# Designing a minibinder for a ribonuclease P p25-like protein

The surface covered by this binder is made of a helix, the strands beside it and a few loop residues, and it mixes hydrophobic patches with polar and charged side chains. It belongs to ribonuclease P protein subunit p25-like protein isoform X1 from Paramacrobiotus metropolitanus, and the sequence here may be just one domain.

Target sequence: MTLEERSGAESSRTMDNYEKGETVEKENNHREPFQHVSALRDDTPVITVRGGSKIQSLVDVALSKLRENIPEQQKFVIFYGSGPAINKTISCVEIFKRRVKDLYQINKLGFEEVEEIWNPKIEGLNVYVAYLLKVSRKIPALHVLLSKVPLPKDEPGYQQ

The 63-residue binder meets this surface with two helices joined by an acidic loop.

Starting design: NEKEELLEQLIKYFGKDIIKFAIKIQKEDDDDDDDDEEEEEDIEFIFDSLRQRAKLLTQVIDQ

A model of the two together, with the target as the first chain:
């Protein structure tokens, strides 16, 4: 028997007994930043970009959603990403613009509130799970509206 | 000072990608079999992506 009974319990001696877990967005209305755009529909596609997402897959989903025409053909698509995912969101938009020509664009950048769930570190099936730590914080987020129809040139975030 | 905080956070994220783009630019002249082929990686895309980041920062400054 070579297992050290205390080594698992002592692996977090630095008083840093938590590790970052799930991040949960508090608001999901990603169309609201564009509420002044006339003709924006409540069913406008929103492509949520996350760190683990594959860019080509997201672009393909966006193309597929623009082909949906029931009840009416979509004129808009929104790409959204927060925190580190902003980089991938920019990439998705630039790649999408290579596939779909003559698009108009509005960008919205700002903070959004998220809830981070911090989990106790697992040490030999320890029972610290009851003390999940929840922390609210603000993180940067990017919303990009791409449109087949003209957008108001004086709208904050208009580009091109 | 929320605008300055936003700019600092954005610059932090954008800085992480600048190094990746610089490495890819150097590799454009090499025989490279990188398996990141799912993404568009040509030199024009890289510069377009960097230009877009500059546009976004300018928009934050102006808001």

All structures and binding effects described here are computed, not measured. Each mutant is made from, and compared with, the best design so far, called the working design.

## The start of helix 1 and the loop

Q: What does E2Y do at the start of the binder's first helix?

A: It is predicted to impair binding severely. The binder's Glu2 rests against the target's Phe111. Tyrosine might seem a natural partner for that ring, but the mutant cannot be placed reliably on the target, perhaps because the bulkier side chain fits poorly here. Glu2 stays.

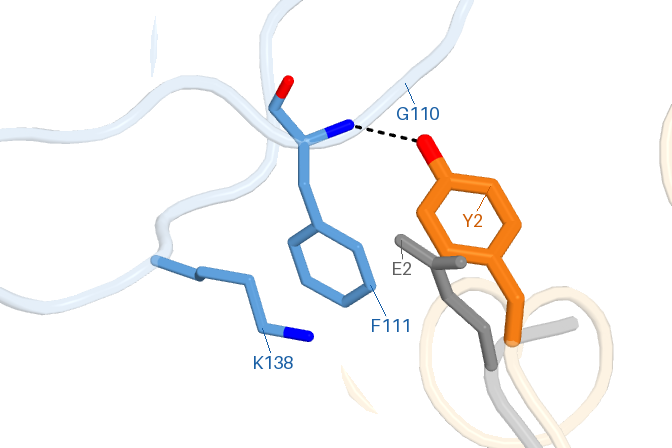
E2Y near the target's Gly110, Phe111 and Lys138, with the old side chain in gray, the new one in orange and target residues in blue. Each close-up shows one of several predicted models, with close polar atoms joined by dashes; some don't hold up in repeat predictions, and the text doesn't count them.

Q: How does D42E, which lengthens an acidic side chain in the loop, fare?

A: The calculation strongly disfavors it. The binder's Asp42 forms a salt bridge with the target's Arg98, whereas Glu42 holds no lasting contact. Elsewhere, the binder's Arg53 loses its hydrogen bond to the target's Asn87, while the binder's Phe14 comes to touch that residue. The charge is unchanged, so the bridge probably depends on aspartate's geometry, and Asp42 is kept.

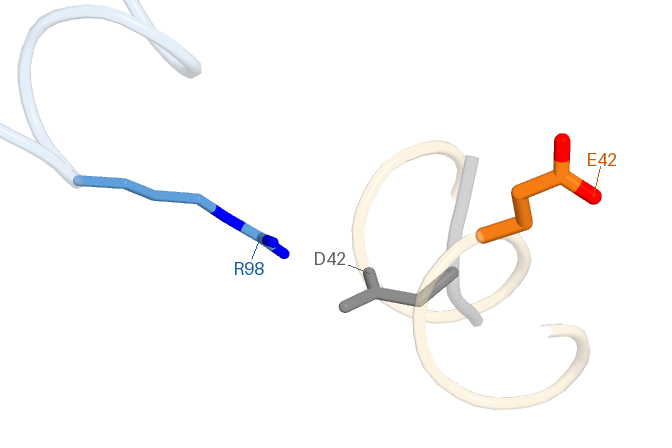
D42E beside the target's Arg98.

## Helix 2 and the adjoining face of helix 1

Q: What follows from R53L in helix 2?

A: A large reduction in affinity is expected. The binder's Arg53 does two jobs, hydrogen bonding to the target's Asn87 and lying against its Ile90. Leucine could offer only the hydrophobic contact, which may be why no dependable complex emerges. The working design keeps its arginine.

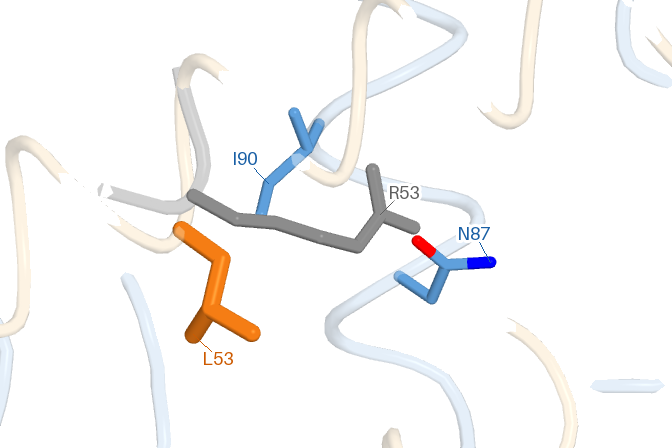
R53L with the target's Asn87 and Ile90.

Q: And L56N, one turn farther along?

A: This mutant scores far below the working design. The binder's Leu56 nestles among the target's Ile90, Asn107, Leu109 and Leu142, a mostly hydrophobic group. With asparagine the binder's position becomes uncertain, plausibly because a polar amide cannot reproduce leucine's fit. Leu56 remains.

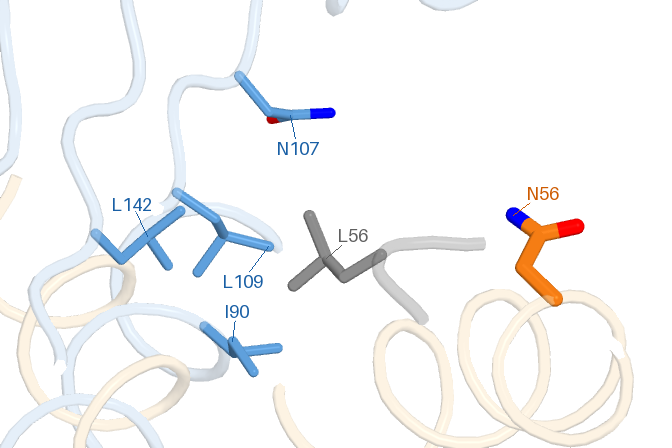
L56N, laid onto the earlier design's pose, among the target's Ile90, Asn107, Leu109 and Leu142.

Q: What happens with L10Y in helix 1?

A: The replacement is predicted to be very harmful. The binder's Leu10 makes a hydrophobic contact with the target's Leu109, and the tyrosine mutant has no trustworthy binding arrangement. A long, rigid ring may be a poor match for the space leucine fills, so it is not adopted.

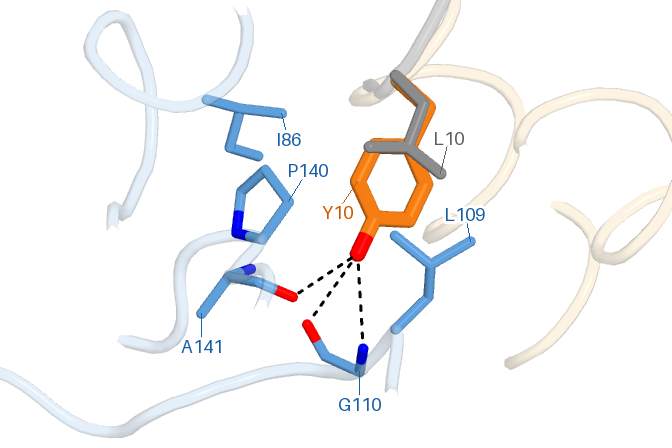
L10Y near the target's Ile86, Leu109 and Pro140.

Q: How does Q59S, near the end of helix 2, compare?

A: Binding is predicted to be greatly impaired. The binder's Gln59 hydrogen bonds to the target's Asn107 and to the backbone of its Gly157, and also leans on that glycine. The serine mutant gives no reliable complex. Serine can form hydrogen bonds, but it is probably too short to reach both partners. Gln59 stays.

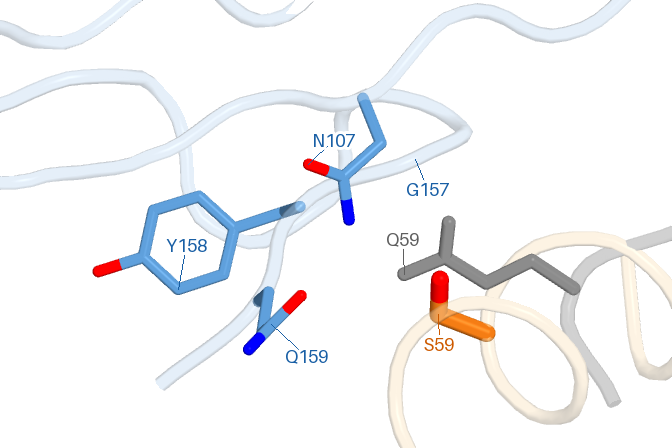
Q59S with the target's Asn107, Gly157, Tyr158 and Gln159.

Q: Back in helix 1, what is the effect of L10Q?

A: It is strongly disfavored by the calculation. Glutamine puts a polar group where the binder's Leu10 meets the target's Leu109, and the binder finds no convincing placement. Taken with the tyrosine result, this suggests that the site wants a moderately sized, purely hydrophobic side chain. Leucine is retained.

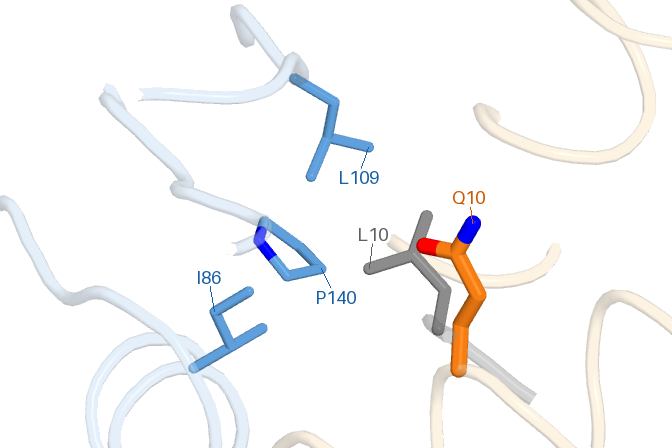
L10Q, laid onto the earlier design's pose, near the target's Ile86, Leu109 and Pro140.

Q: What does S49R do in the middle of helix 2?

A: Affinity is expected to fall sharply. The binder's Ser49 only grazes the target's Ile90 and Glu94. Arginine could in principle pair with that glutamate, yet the mutant cannot be positioned with confidence. A light contact need not mean spare room, and crowding is one possible cause. The serine stays.

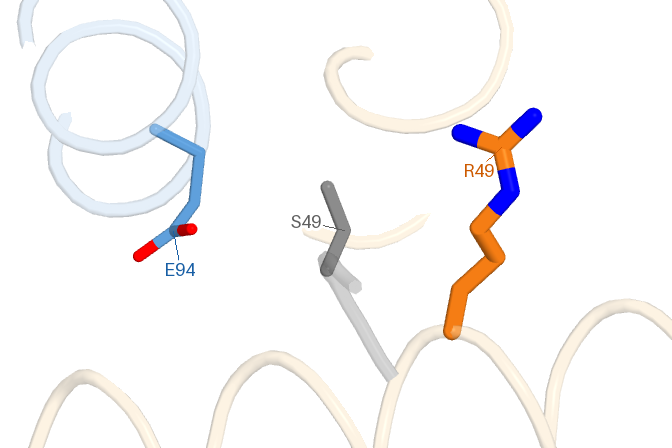
S49R, laid onto the earlier design's pose, beside the target's Glu94.

## The loop and the length of helix 1

Q: What comes of E38M in the acidic loop?

A: The mutant scores far below the working design and is set aside. The binder's Glu38 merely brushes the target's Gln56, while with methionine no credible complex is found. So faint a contact does not explain so large an effect.

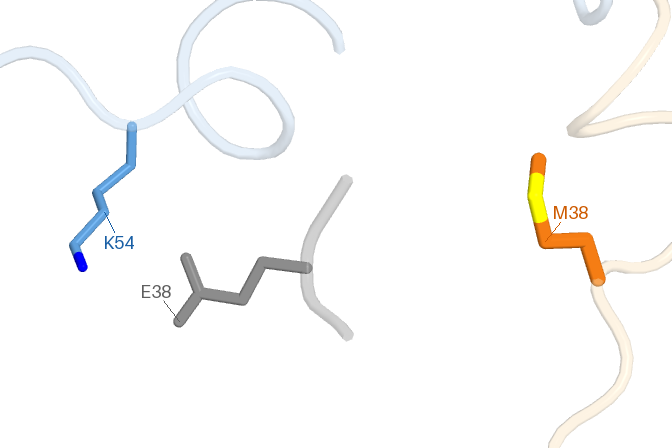
E38M, laid onto the earlier design's pose, near the target's Lys54.

Q: How does E2D, a shorter acid at the start of helix 1, perform?

A: It is predicted to be harmless, with no clear gain. The binder's Asp2 gives up glutamate's contact with the target's Phe111 and forms a salt bridge with its Lys138. The two interactions may be of similar worth, since water competes with exposed charge pairs. The working design keeps Glu2.

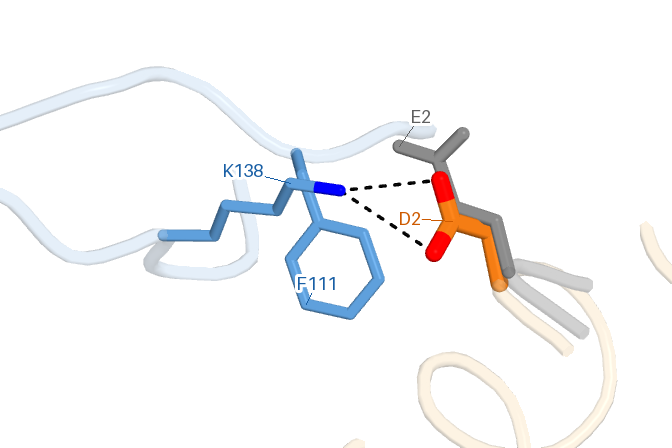
E2D with the target's Phe111 and Lys138.

Q: What about Y13I, farther along helix 1?

A: This replacement is predicted to improve binding. The binder's Tyr13 lies against the target's Gly83, Pro84 and Pro140, with a backbone hydrogen bond to Asn87. Ile13 keeps all of these except Pro84 and adds the target's Ile86, while the binder's Gln9 gains a contact with the target's Phe111. The compact, branched side chain probably sits more snugly on this hydrophobic patch, letting the helix settle. Y13I joins the working design.

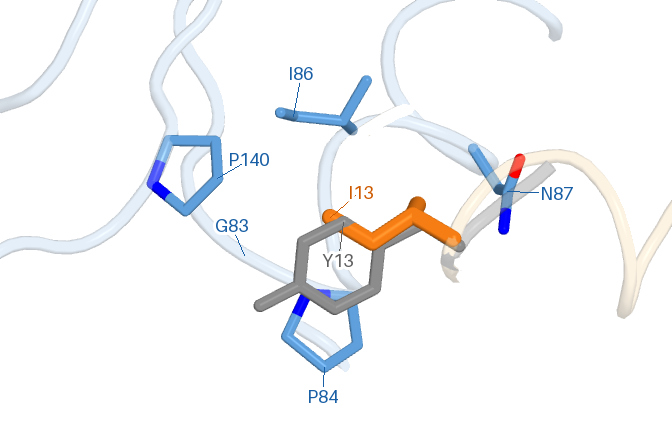
Y13I among the target's Gly83, Pro84, Ile86, Asn87 and Pro140.

## Across both helices and the loop

Q: With Ile13 in place, what does L56M do in helix 2?

A: It is predicted to be highly harmful. The binder's Leu56 fits against the target's Ile90, Asn107, Leu109 and Leu142, but the methionine mutant yields no dependable placement. Methionine is hydrophobic too, though unbranched and more flexible. Since asparagine also fares badly, leucine's shape seems to matter along with its hydrophobicity, and it is kept.

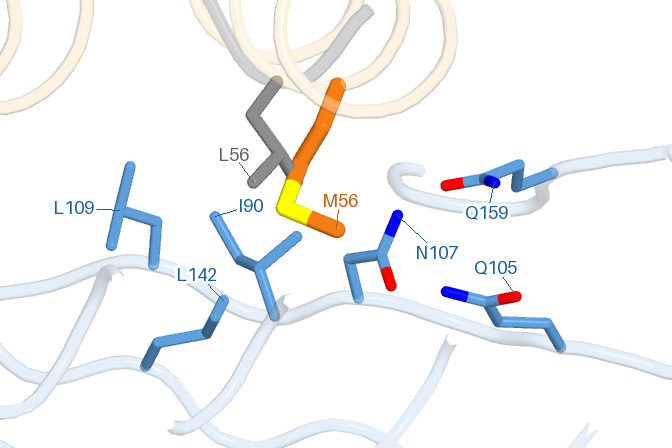
L56M amid the target's Ile90, Asn107, Leu109 and Leu142.

Q: What is the result of E2P in helix 1?

A: The mutant scores about level with the working design. The binder's Pro2 makes only glancing contact with the target's Phe111, where glutamate rests more firmly, and the binder's Glu39 gains a salt bridge with the target's Arg99. Proline is often tolerated in a helix's first turn. With aspartate also accepted and tyrosine not, avoiding a bulky ring may matter more than any one contact. Glu2 stays.

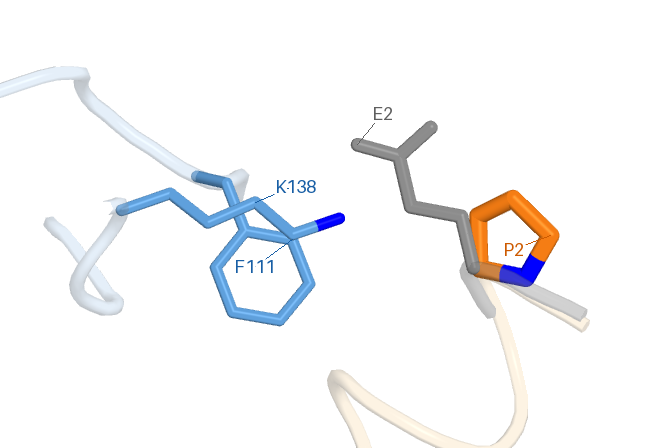
E2P near the target's Phe111 and Lys138.

Q: How does D17Q in helix 1 fare?

A: It is expected to enhance affinity. The binder's Asp17 and the new Gln17 both lie against the target's Asn87, so the contacts alone do not account for the gain. Glutamine's longer side chain may meet that polar neighbor more comfortably, and it generally suits a helix better than aspartate. D17Q is carried forward.

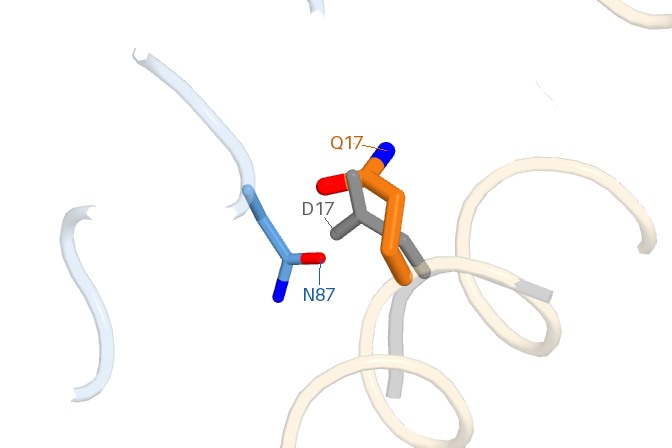
D17Q beside the target's Asn87.

Q: What happens when Q17N shortens that side chain?

A: The calculation disfavors it by a wide margin. Unlike Gln17, the binder's Asn17 has no stable contact with the target's Asn87, although the binder's Phe14 picks up the target's Ile86. Removing aspartate's charge is thus apparently not enough, and length cannot be the whole story, since the equally short aspartate does touch Asn87. Glutamine may combine suitable reach with helix stability, and it stays.

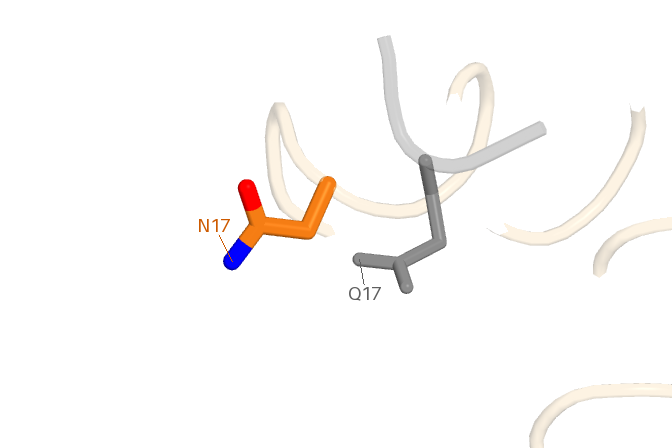
Q17N, with the old binder laid onto the new pose and no target residue close enough to be drawn.

Q: What does the charge reversal E40K do in the loop?

A: Predicted affinity is essentially unchanged. The binder's Glu40 skims the target's Ile95, Arg98 and Arg99, and Lys40 skims only Arg98. Even beside two arginines the sign of the charge matters little, presumably because this side chain faces mostly water. Glu40 is retained.

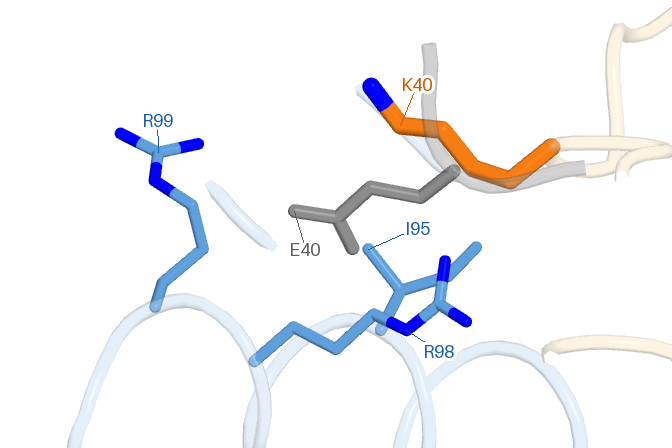
E40K near the target's Ile95, Arg98 and Arg99.

## The whole interface

The best design overall carries Y13I/D17Q. It scores far above the starting design, and its interface is predicted with confidence.

Final design: NEKEELLEQLIKIFGKQIIKFAIKIQKEDDDDDDDDEEEEEDIEFIFDSLRQRAKLLTQVIDQ

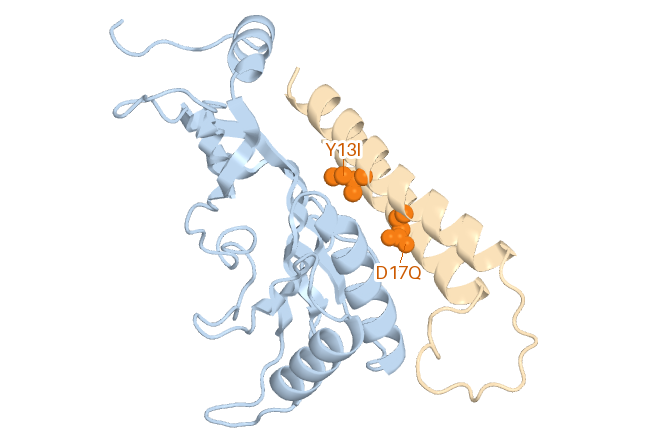
The final complex, with the target in pale blue, the binder in pale orange and the side chains changed by Y13I/D17Q as orange spheres.

The predictions favor closely fitting aliphatic side chains on the target's hydrophobic surface. The binder's Leu10 meets the target's Leu109, its Leu56 sits among Ile90, Leu109 and Leu142, and its Ile13 covers Ile86 and Pro140. The binder's Leu6, Phe14, Phe45 and Val60 extend this packing, though no mutant tests them.

Around that core, the predictions favor polar side chains with particular shapes: binder Gln17 and Arg53 at the target's Asn87, binder Gln59 between the target's Asn107 and Gly157, and binder Asp42 opposite the target's Arg98. They also prefer serine to arginine at binder position 49 and glutamate to methionine at 38. Binder position 2 accepts aspartate or proline and position 40 accepts lysine, without predicted benefit.

The calculations argue against tyrosine at binder positions 2, 10 and 13, polar amides in place of Leu10 or Leu56, and giving up the hydrogen bonds of Arg53 or Gln59. They also warn against assuming that similar residues are interchangeable, since D42E, L56M and Q17N each look mild and each is predicted to impair binding severely.